The target was the biotin carboxyl carrier protein of acetyl-CoA carboxylase from Hyphomicrobiales.

Target sequence: MTTKKVDTTKHTGISTEIIRDLAEILNDTNLTNIELEQGGLRICVSRQHVPALPEHTIHVPVSPPTIATPSSSVTAAPKKEEKSENAVTSPMVGTAYLAPAPGAQSFVQVGQTVSEGQTLLIIEAMKTMNHIASPRSGVVTAVFVKDGQPVEFGEPLVVVE

Starting minibinder sequence: SRMKRIIRKIEKFAQEIKEQYYNPPYLYMIALENMIEIAEDFMNGEISKKEAIQMLKNNREVLKIMAQYAGPEIAKRTIKLLDELMEIIENN

Computed backbone of the complex, before any changes:
């Protein structure tokens, strides 16, 4: 079934069958997101536990920022989101990838034990791919980047503790 | 020429992957595109033989890593094409 395509959705008249096929593929694989783009039409199907409201997927130009802040002087403020001395940083400017394909198993996941030298992610730069290896054995406690995310020199990528 | 022929083989394989998968394995697609760009830059004199070979060796190492996670058959074919390209460059 998946080896042949029906060319019935060139324009805005998208068949619901194609949407069902995408959802079925998403359910049959470990994918969390499928995107299809054809002729200026983009279809994105996502499997998330949030109620996928249009507000989250539309990126309205007018953000509703207002409900700021309250006083939070009630509790001791932890400042741990700052710098992690166990963070593995990018040695170069490029684009980070956590898996070789959409929906494939990532090279690492939060909670995974890794060995020194184990590949954490790939950075593509200057027509080459470069693997980023863990500098130590430990547990991955955080991943700060997403597939296709541009990164800068020194940008924290992954924490291994 | 042999260089143009290997570039066409790489392009054909990339097209086969695009046609067979709803979600093409993007790192393999990037690797194939990188191989084409390296070959073209070498043909145009924009990079040296030494630079081209080193860039291909780096991509080869990453392809072997990627195969452990997804697409081992795609990796095998990609590496075969990469090795063929590298040989053509070395013999120029």
């Amino acid at each position: 079934m998946t080896t042949k395509k029906v060319d019935t959705t060139k324009h805005t008249g998208i068949s619901t069958e194609i949407i069902r096929d995408l959802a079925e593929i998403l359910n049959d694989t470990n994918l969390t997101n499928i995107e299809l783009e054809q002729g200026g039409l983009r279809i994105c199907v996502s499997r998330q536990h949030v109620p996928a409201l249009p507000e989250h997927t539309i990126h309205v130009p007018v953000s509703p920022p207002t409900i700021a802040t309250p006083s939070s002087s009630v509790t001791a403020a932890p400042k741990k989101e700052e710098k992690s001395e166990n963070a593995v940083t990018s040695p170069m400017v490029g684009t980070a990838y956590l898996a070789p394909a959409p929906g494939a198993q990532s090279f690492v996941q939060v909670g995974q034990t890794v060995s020194e030298g184990q590949t954490l992610l790939i950075i593509e730069a200057m027509k080459t791919m470069n693997h980023i290896a863990s500098p130590r054995s430990g547990v991955v406690t955080a991943v700060f980047v997403k597939d296709g995310q541009p990164v800068e020199f020194g940008e924290p990528l992954v924490v291994v503790e | 020429s042999r260089m143009k022929r290997i570039i066409r083989k790489i392009e054909k394989f990339a097209q086969e992957i695009k046609e067979q998968y709803y979600n093409p394995p993007y790192l393999y697609m990037i690797a194939l595109e990188n191989m084409i760009e390296i070959a073209e830059d070498f043909m145009n004199g924009e990079i040296s033989k030494k630079e081209a070979i080193q860039m291909l060796k780096n991509n080869r190492e990453v392809l072997k890593i990627m195969a452990q996670y997804a697409g081992p058959e795609i990796a095998k074919r990609t590496i075969k094409l990469l090795d063929e390209l590298m040989e053509i460059i070395e013999n120029n």

All structures and effects on binding described here were computed, and none was measured in a laboratory.

## Mutant 1

With the binder mutations Tyr28 to His and Ile65 to Val, the design was predicted to bind far worse than the starting baseline. The shorter valine kept target Thr119 but lost His131, and position 28 gave up a faint contact with target Pro100. The binder shifted, and its Asn59 lost a hydrogen bond to the target's Met129 backbone. Either mutation could have been responsible.

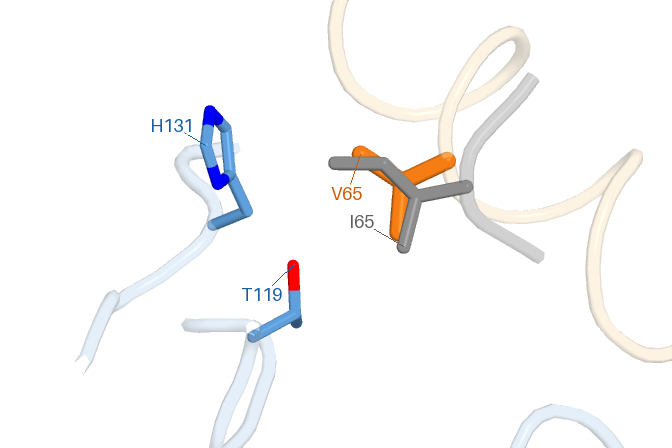
Ile65 to Val, with the old side chain in gray, the new one in orange, and target Thr119 and His131 in blue. Only one of the repeated predictions is pictured each time, with dashes for its possible hydrogen bonds; the text counts only contacts that most of the models share.

## Mutant 2

Glu37 to Asp was computed to be about neutral and was not kept. Both acidic side chains rested against target Lys127, suggesting that their exact length mattered little.

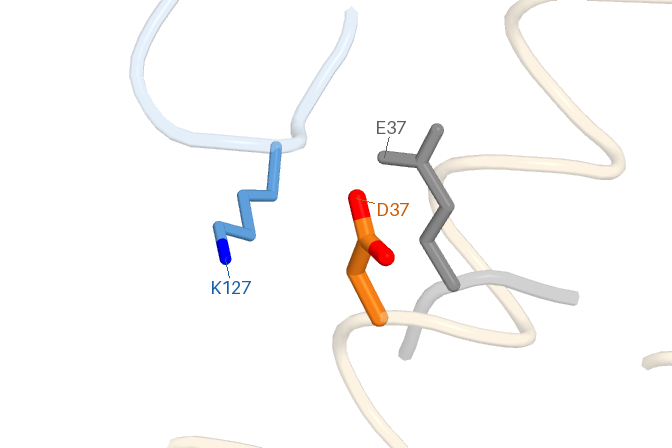
Glu37 to Asp beside target Lys127.

## Mutant 3

Tyr28 to Val underperformed in silico. The tyrosine had only grazed target Pro100, yet without it the binder moved and its Leu27 lost a backbone hydrogen bond with that proline. The pose shifted in both mutants lacking Tyr28, so this residue may have helped position its helix.

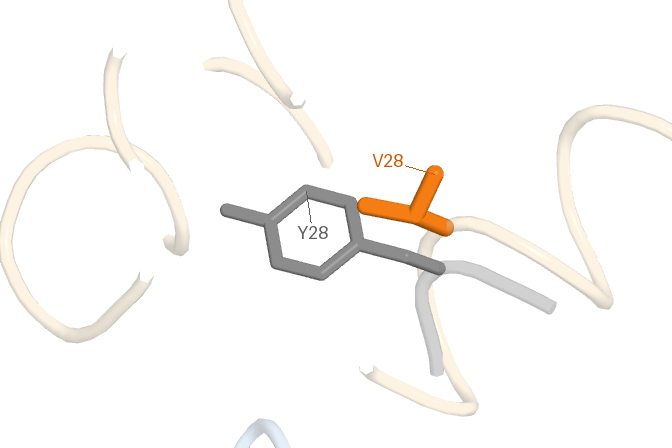
Tyr28 to Val, with no target residue near enough to show.

## Mutant 4

Together, Leu27 to Phe, Asp41 to Thr and Leu63 to Ile were computed to be highly unfavorable. In a shifted pose, phenylalanine reached target Met129 but lacked the backbone hydrogen bond with Pro100. Neutral threonine gave up the salt bridge to target Lys127, and position 63 lost its light touch on Met129. The missing polar interactions were plausible causes, though neither was isolated.

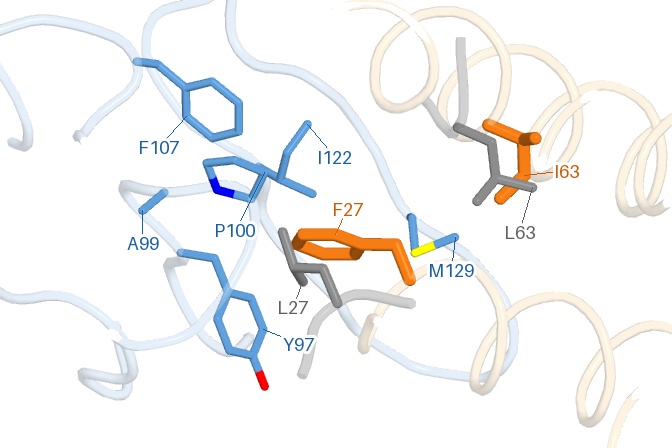
Leu27 to Phe and Leu63 to Ile near target Tyr97, Pro100, Ile122 and Met129.

## Mutant 5

The mutant carrying Glu19 to Asn and Ala31 to Phe was expected to be a weaker binder. Position 19 stayed off the interface. Phenylalanine met target Met129 as alanine had, but binder Met66 lost that residue and Asn59 lost its hydrogen bond to the target's Lys127 backbone. The ring may have crowded a tight space.

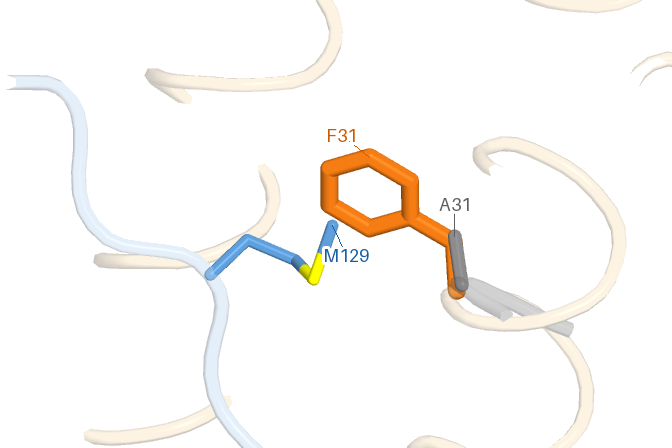
Ala31 to Phe against target Met129.

## Mutant 6

Pairing Met55 to Glu with Asn58 to Met gave a design predicted to bind worse. Position 55 kept target Thr128 but lost Lys127, while position 58 moved from the edge of target Met129 onto Thr128. Binder Ala31, Asn59 and Met66 all lost interactions with target Met129, which may explain the decline.

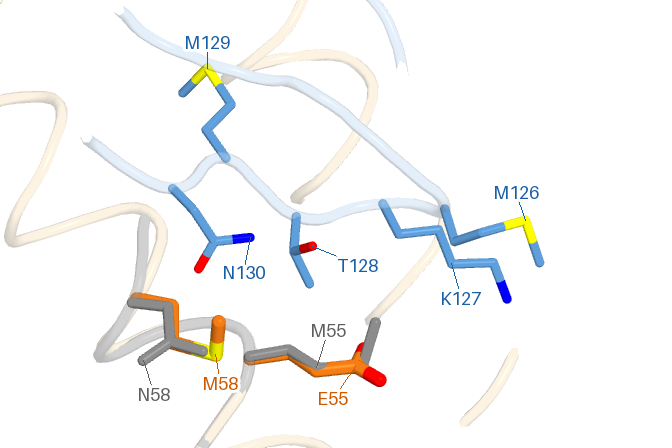
Met55 to Glu and Asn58 to Met along target Met126 through Asn130.

## Mutant 7

Asn34 to Leu with Asn58 to Met outperformed the baseline in silico, and both were carried forward. Position 34 traded a hydrogen bond to the target's Lys127 backbone for packing across Lys127 and Thr128, and Met58 again lay against target Thr128. Since mutant 6 shared Met58, the difference probably came from gaining Leu34, retaining Met55, or both.

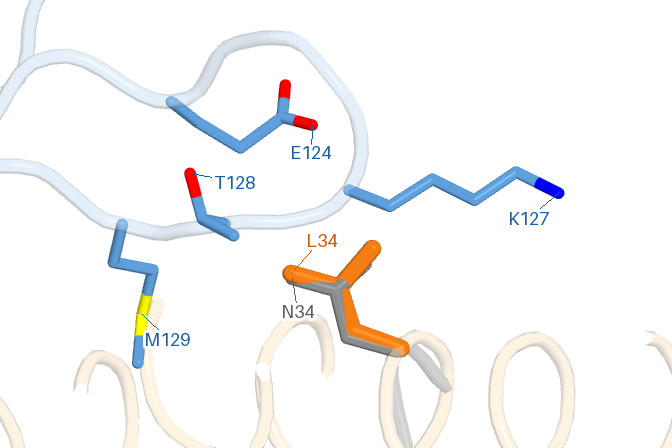
Asn34 to Leu near target Glu124, Lys127, Thr128 and Met129, with the old binder overlaid on the new pose.

## Mutant 8

Combining Pro25 to Leu, Tyr26 to Ile, Met55 to Asp and Tyr69 to Ile was computed to be very unfavorable. The binder could not be placed reliably, leaving its new contacts unknown. In the baseline, Tyr26 had covered target Tyr97 and Ala99 through Pro102, hydrogen bonding to Asp147, while Tyr69 had covered target Pro100 and Gln105 through Phe107. Isoleucine offers neither a ring nor a hydroxyl, but replacing Pro25 beside target Ala101, or Met55 beside target Lys127 and Thr128, could also have contributed.

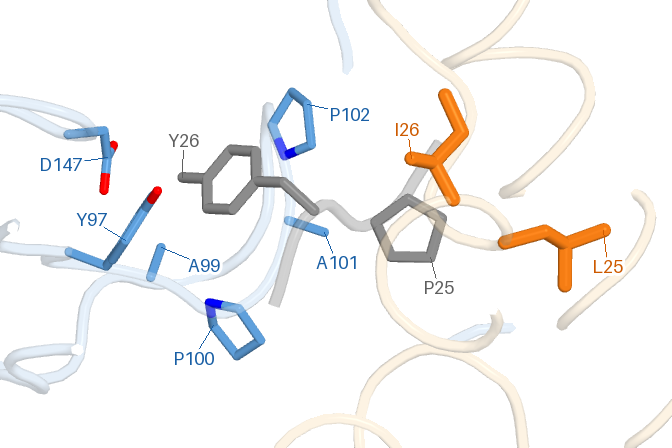
Tyr26 to Ile and Pro25 to Leu, placed on the earlier pose near target Tyr97, Ala99 through Pro102, and Asp147.

## Mutant 9

Glu37 to Phe plus Tyr69 to Lys underperformed in silico. Phenylalanine made fuller contact with target Lys127, while the new lysine kept target Pro100, Gln105 and Phe107 but lost Ser106. A flexible, charged chain may suit that patch less than a ring, although the mutations were not separated.

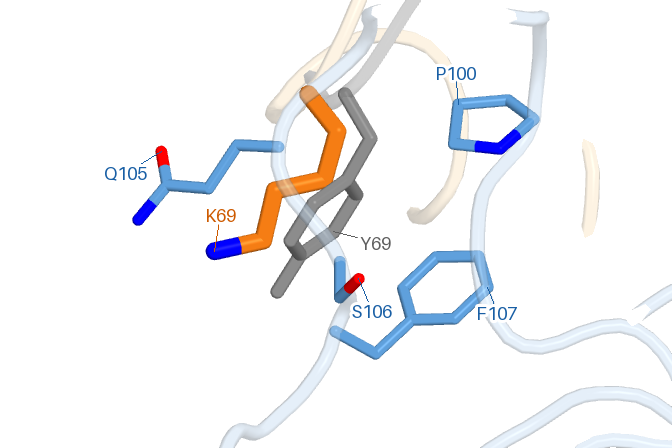
Tyr69 to Lys beside target Pro100, Gln105, Ser106 and Phe107.

## Mutant 10

A much weaker binder was expected from Leu27 to Pro, Met35 to Glu and Gly71 to His. Proline, which has no backbone NH, lost the hydrogen bond with target Pro100 and the contact with Ile122. Neighboring binder Tyr26 also lost target Tyr97 and Ala99. Position 35 stayed off the target and His71 only brushed its Ala101, making the proline the likeliest cause.

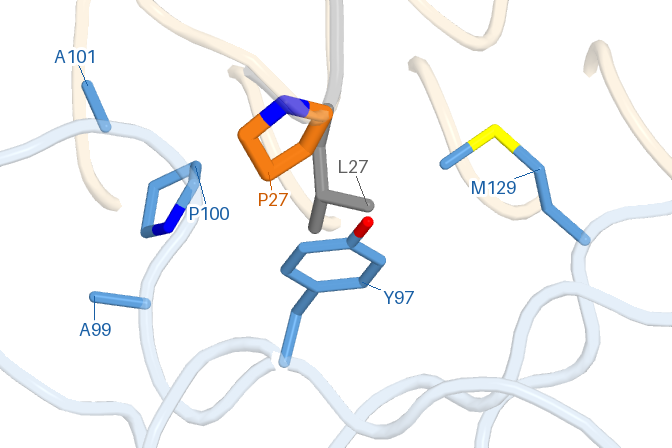
Leu27 to Pro near target Tyr97, Pro100 and Met129, with the old binder overlaid on the new pose.

## Mutant 11

The Leu34 to Tyr mutant was predicted to bind better and became the baseline. Tyrosine preserved the packing against target Lys127 and Thr128 and reached Glu124, forming a hydrogen bond. Binder Asn59 also recovered its bond to the target's Lys127 backbone. The ring apparently supplied leucine's nonpolar surface while presenting a hydroxyl to the acid.

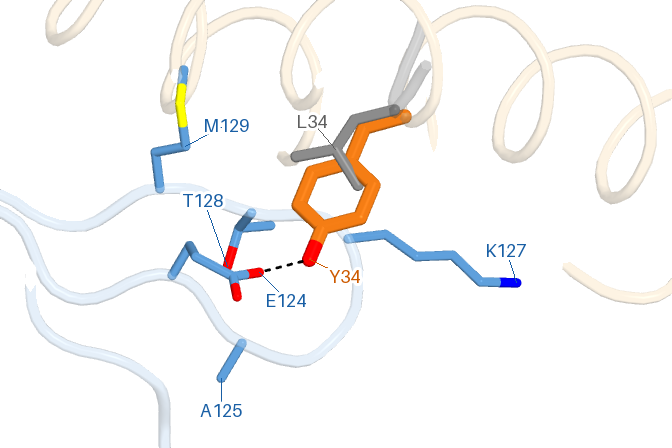
Leu34 to Tyr among target Glu124, Lys127, Thr128 and Met129.

## Mutant 12

Tyr34 to Leu, Ile36 to Val, Tyr69 to Phe and Ile74 to Val were together computed to be unfavorable. Phenylalanine retained the contacts of Tyr69, and positions 36 and 74 remained off the interface. The reversion lost the hydrogen bond and packing with target Glu124, probably undoing the previous gain.

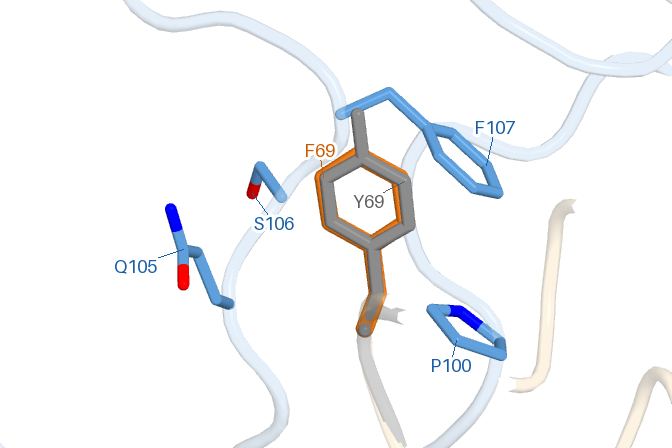
Tyr69 to Phe near target Pro100 and Gln105 through Phe107, with the old binder overlaid on the new pose.

## Mutant 13

Alone, Tyr69 to Phe roughly matched the baseline in silico and was not adopted. The ring lost target Gln105 but held Pro100, Ser106 and Phe107. The hydroxyl therefore seemed dispensable, pointing further to position 34 in mutant 12.

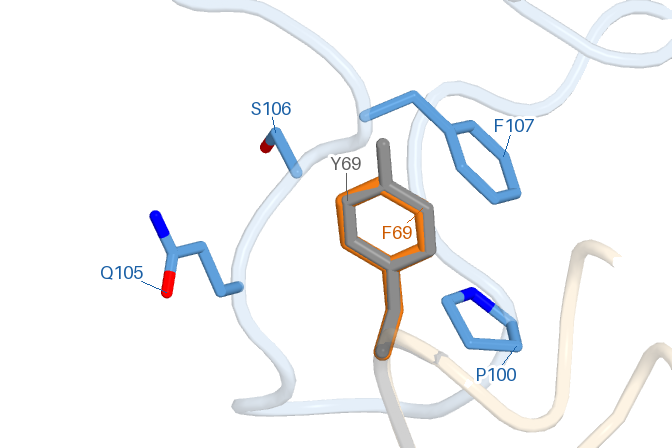
Tyr69 to Phe by target Pro100 and Gln105 through Phe107, with the old binder superimposed on the new pose.

## Mutant 14

With Lys12 to Arg, Lys18 to Arg and Gly71 to His, the design was expected to be a stronger binder, and all three entered the baseline. Positions 12 and 18 had no lasting target contact before or after, and histidine added only a glancing one with target Ala101. The contacts did not explain the gain.

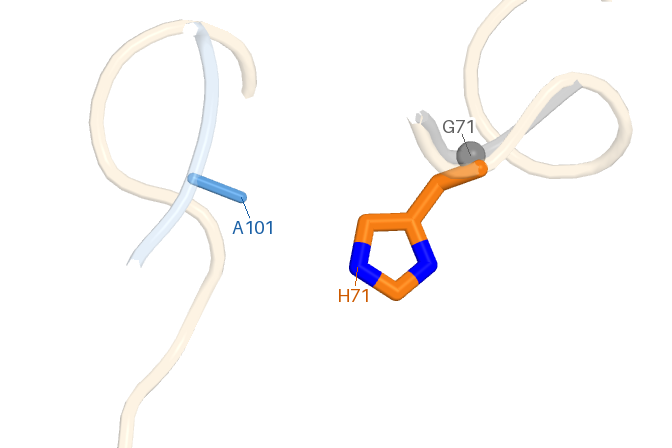
Gly71 to His near target Ala101, with the old binder overlaid on the new pose.

## Mutant 15

Gln20 to Pro greatly underperformed in silico. Neither residue engaged the target, but binder Asn23 and Pro25 lost target Pro102 and Ala101, respectively, and the backbone bond from binder Leu27 to target Pro100 disappeared. Proline likely distorted the first helix and displaced the loop after it.

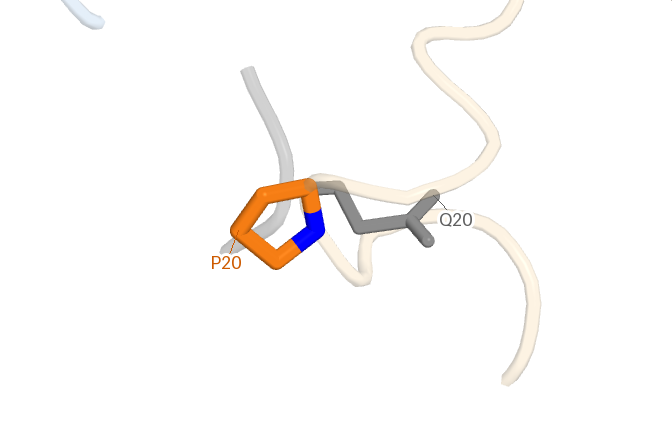
Gln20 to Pro, with no target residue close enough to draw.

## Mutant 16

Asn23 to Glu, Ala31 to Gly, Lys64 to Glu and Met66 to Ala were computed to be favorable as a group and were kept. Position 23 still met target Pro102, and position 64 stayed off the interface. Gly31 and Ala66 largely withdrew from target Met129, though Ala66 retained target Pro100. Binder Ile30 now reached target Met129, and binder Tyr26 exchanged a hydrogen bond to the target's Ala99 backbone for one with Pro100. Smaller side chains may have let the helices settle, but no single mutation could be credited.

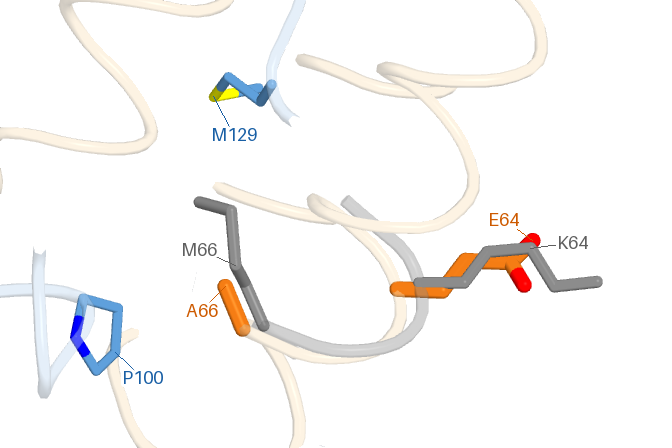
Met66 to Ala and Lys64 to Glu, with target Pro100 and Met129.

## Mutant 17

The Ile38 to Arg mutant was predicted to bind far worse. Isoleucine had lightly touched target Lys127, whereas arginine found no stable partner, and binder Tyr34 lost its hydrogen bond and packing with target Glu124. A long, positive side chain near that lysine may have disturbed the local fit.

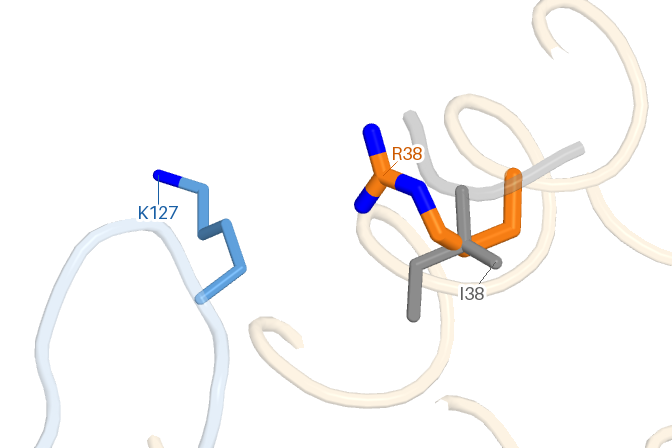
Ile38 to Arg near target Lys127.

## The final design

Mutant 16 was the best overall and was predicted to bind far better than the start, with a confidently modelled interface. It carried Lys12 to Arg, Lys18 to Arg, Asn23 to Glu, Ala31 to Gly, Asn34 to Tyr, Asn58 to Met, Lys64 to Glu, Met66 to Ala and Gly71 to His.

Final sequence: SRMKRIIRKIERFAQEIREQYYEPPYLYMIGLEYMIEIAEDFMNGEISKKEAIQMLKMNREVLEIAAQYAHPEIAKRTIKLLDELMEIIENN

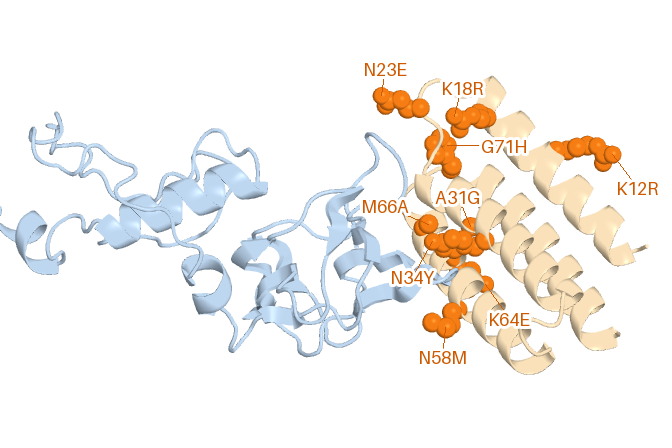
The final complex, with the target in pale blue, the binder in pale orange and side chains changed from the start as orange spheres.

## What the predictions favored

Around target Pro100, the predictions favored binder Tyr26, which also hydrogen bonded to target Asp147, and Leu27, which combined nonpolar packing with a backbone hydrogen bond. Both were changed only alongside other residues. Binder position 69 appeared to need an aromatic ring, either tyrosine or phenylalanine.

Along target Glu124 through His131, the clearest preference was for tyrosine at binder position 34, spanning target Glu124, Lys127 and Thr128. The favored binders also kept acidic Asp41 for the salt bridge, Asn59 for hydrogen bonds to the target backbone, and nonpolar Ile30, Met55, Met58, Val62 and Ile65 for packing. Small residues at binder positions 31 and 66 were favored as part of a group.

The predictions argued against proline at binder position 20, arginine at 38 and replacing Tyr28, and less directly against proline at 27 or a bulky ring at 31. Positions 20, 28 and 38 made little or no target contact, yet apparently helped hold the contacting residues in place.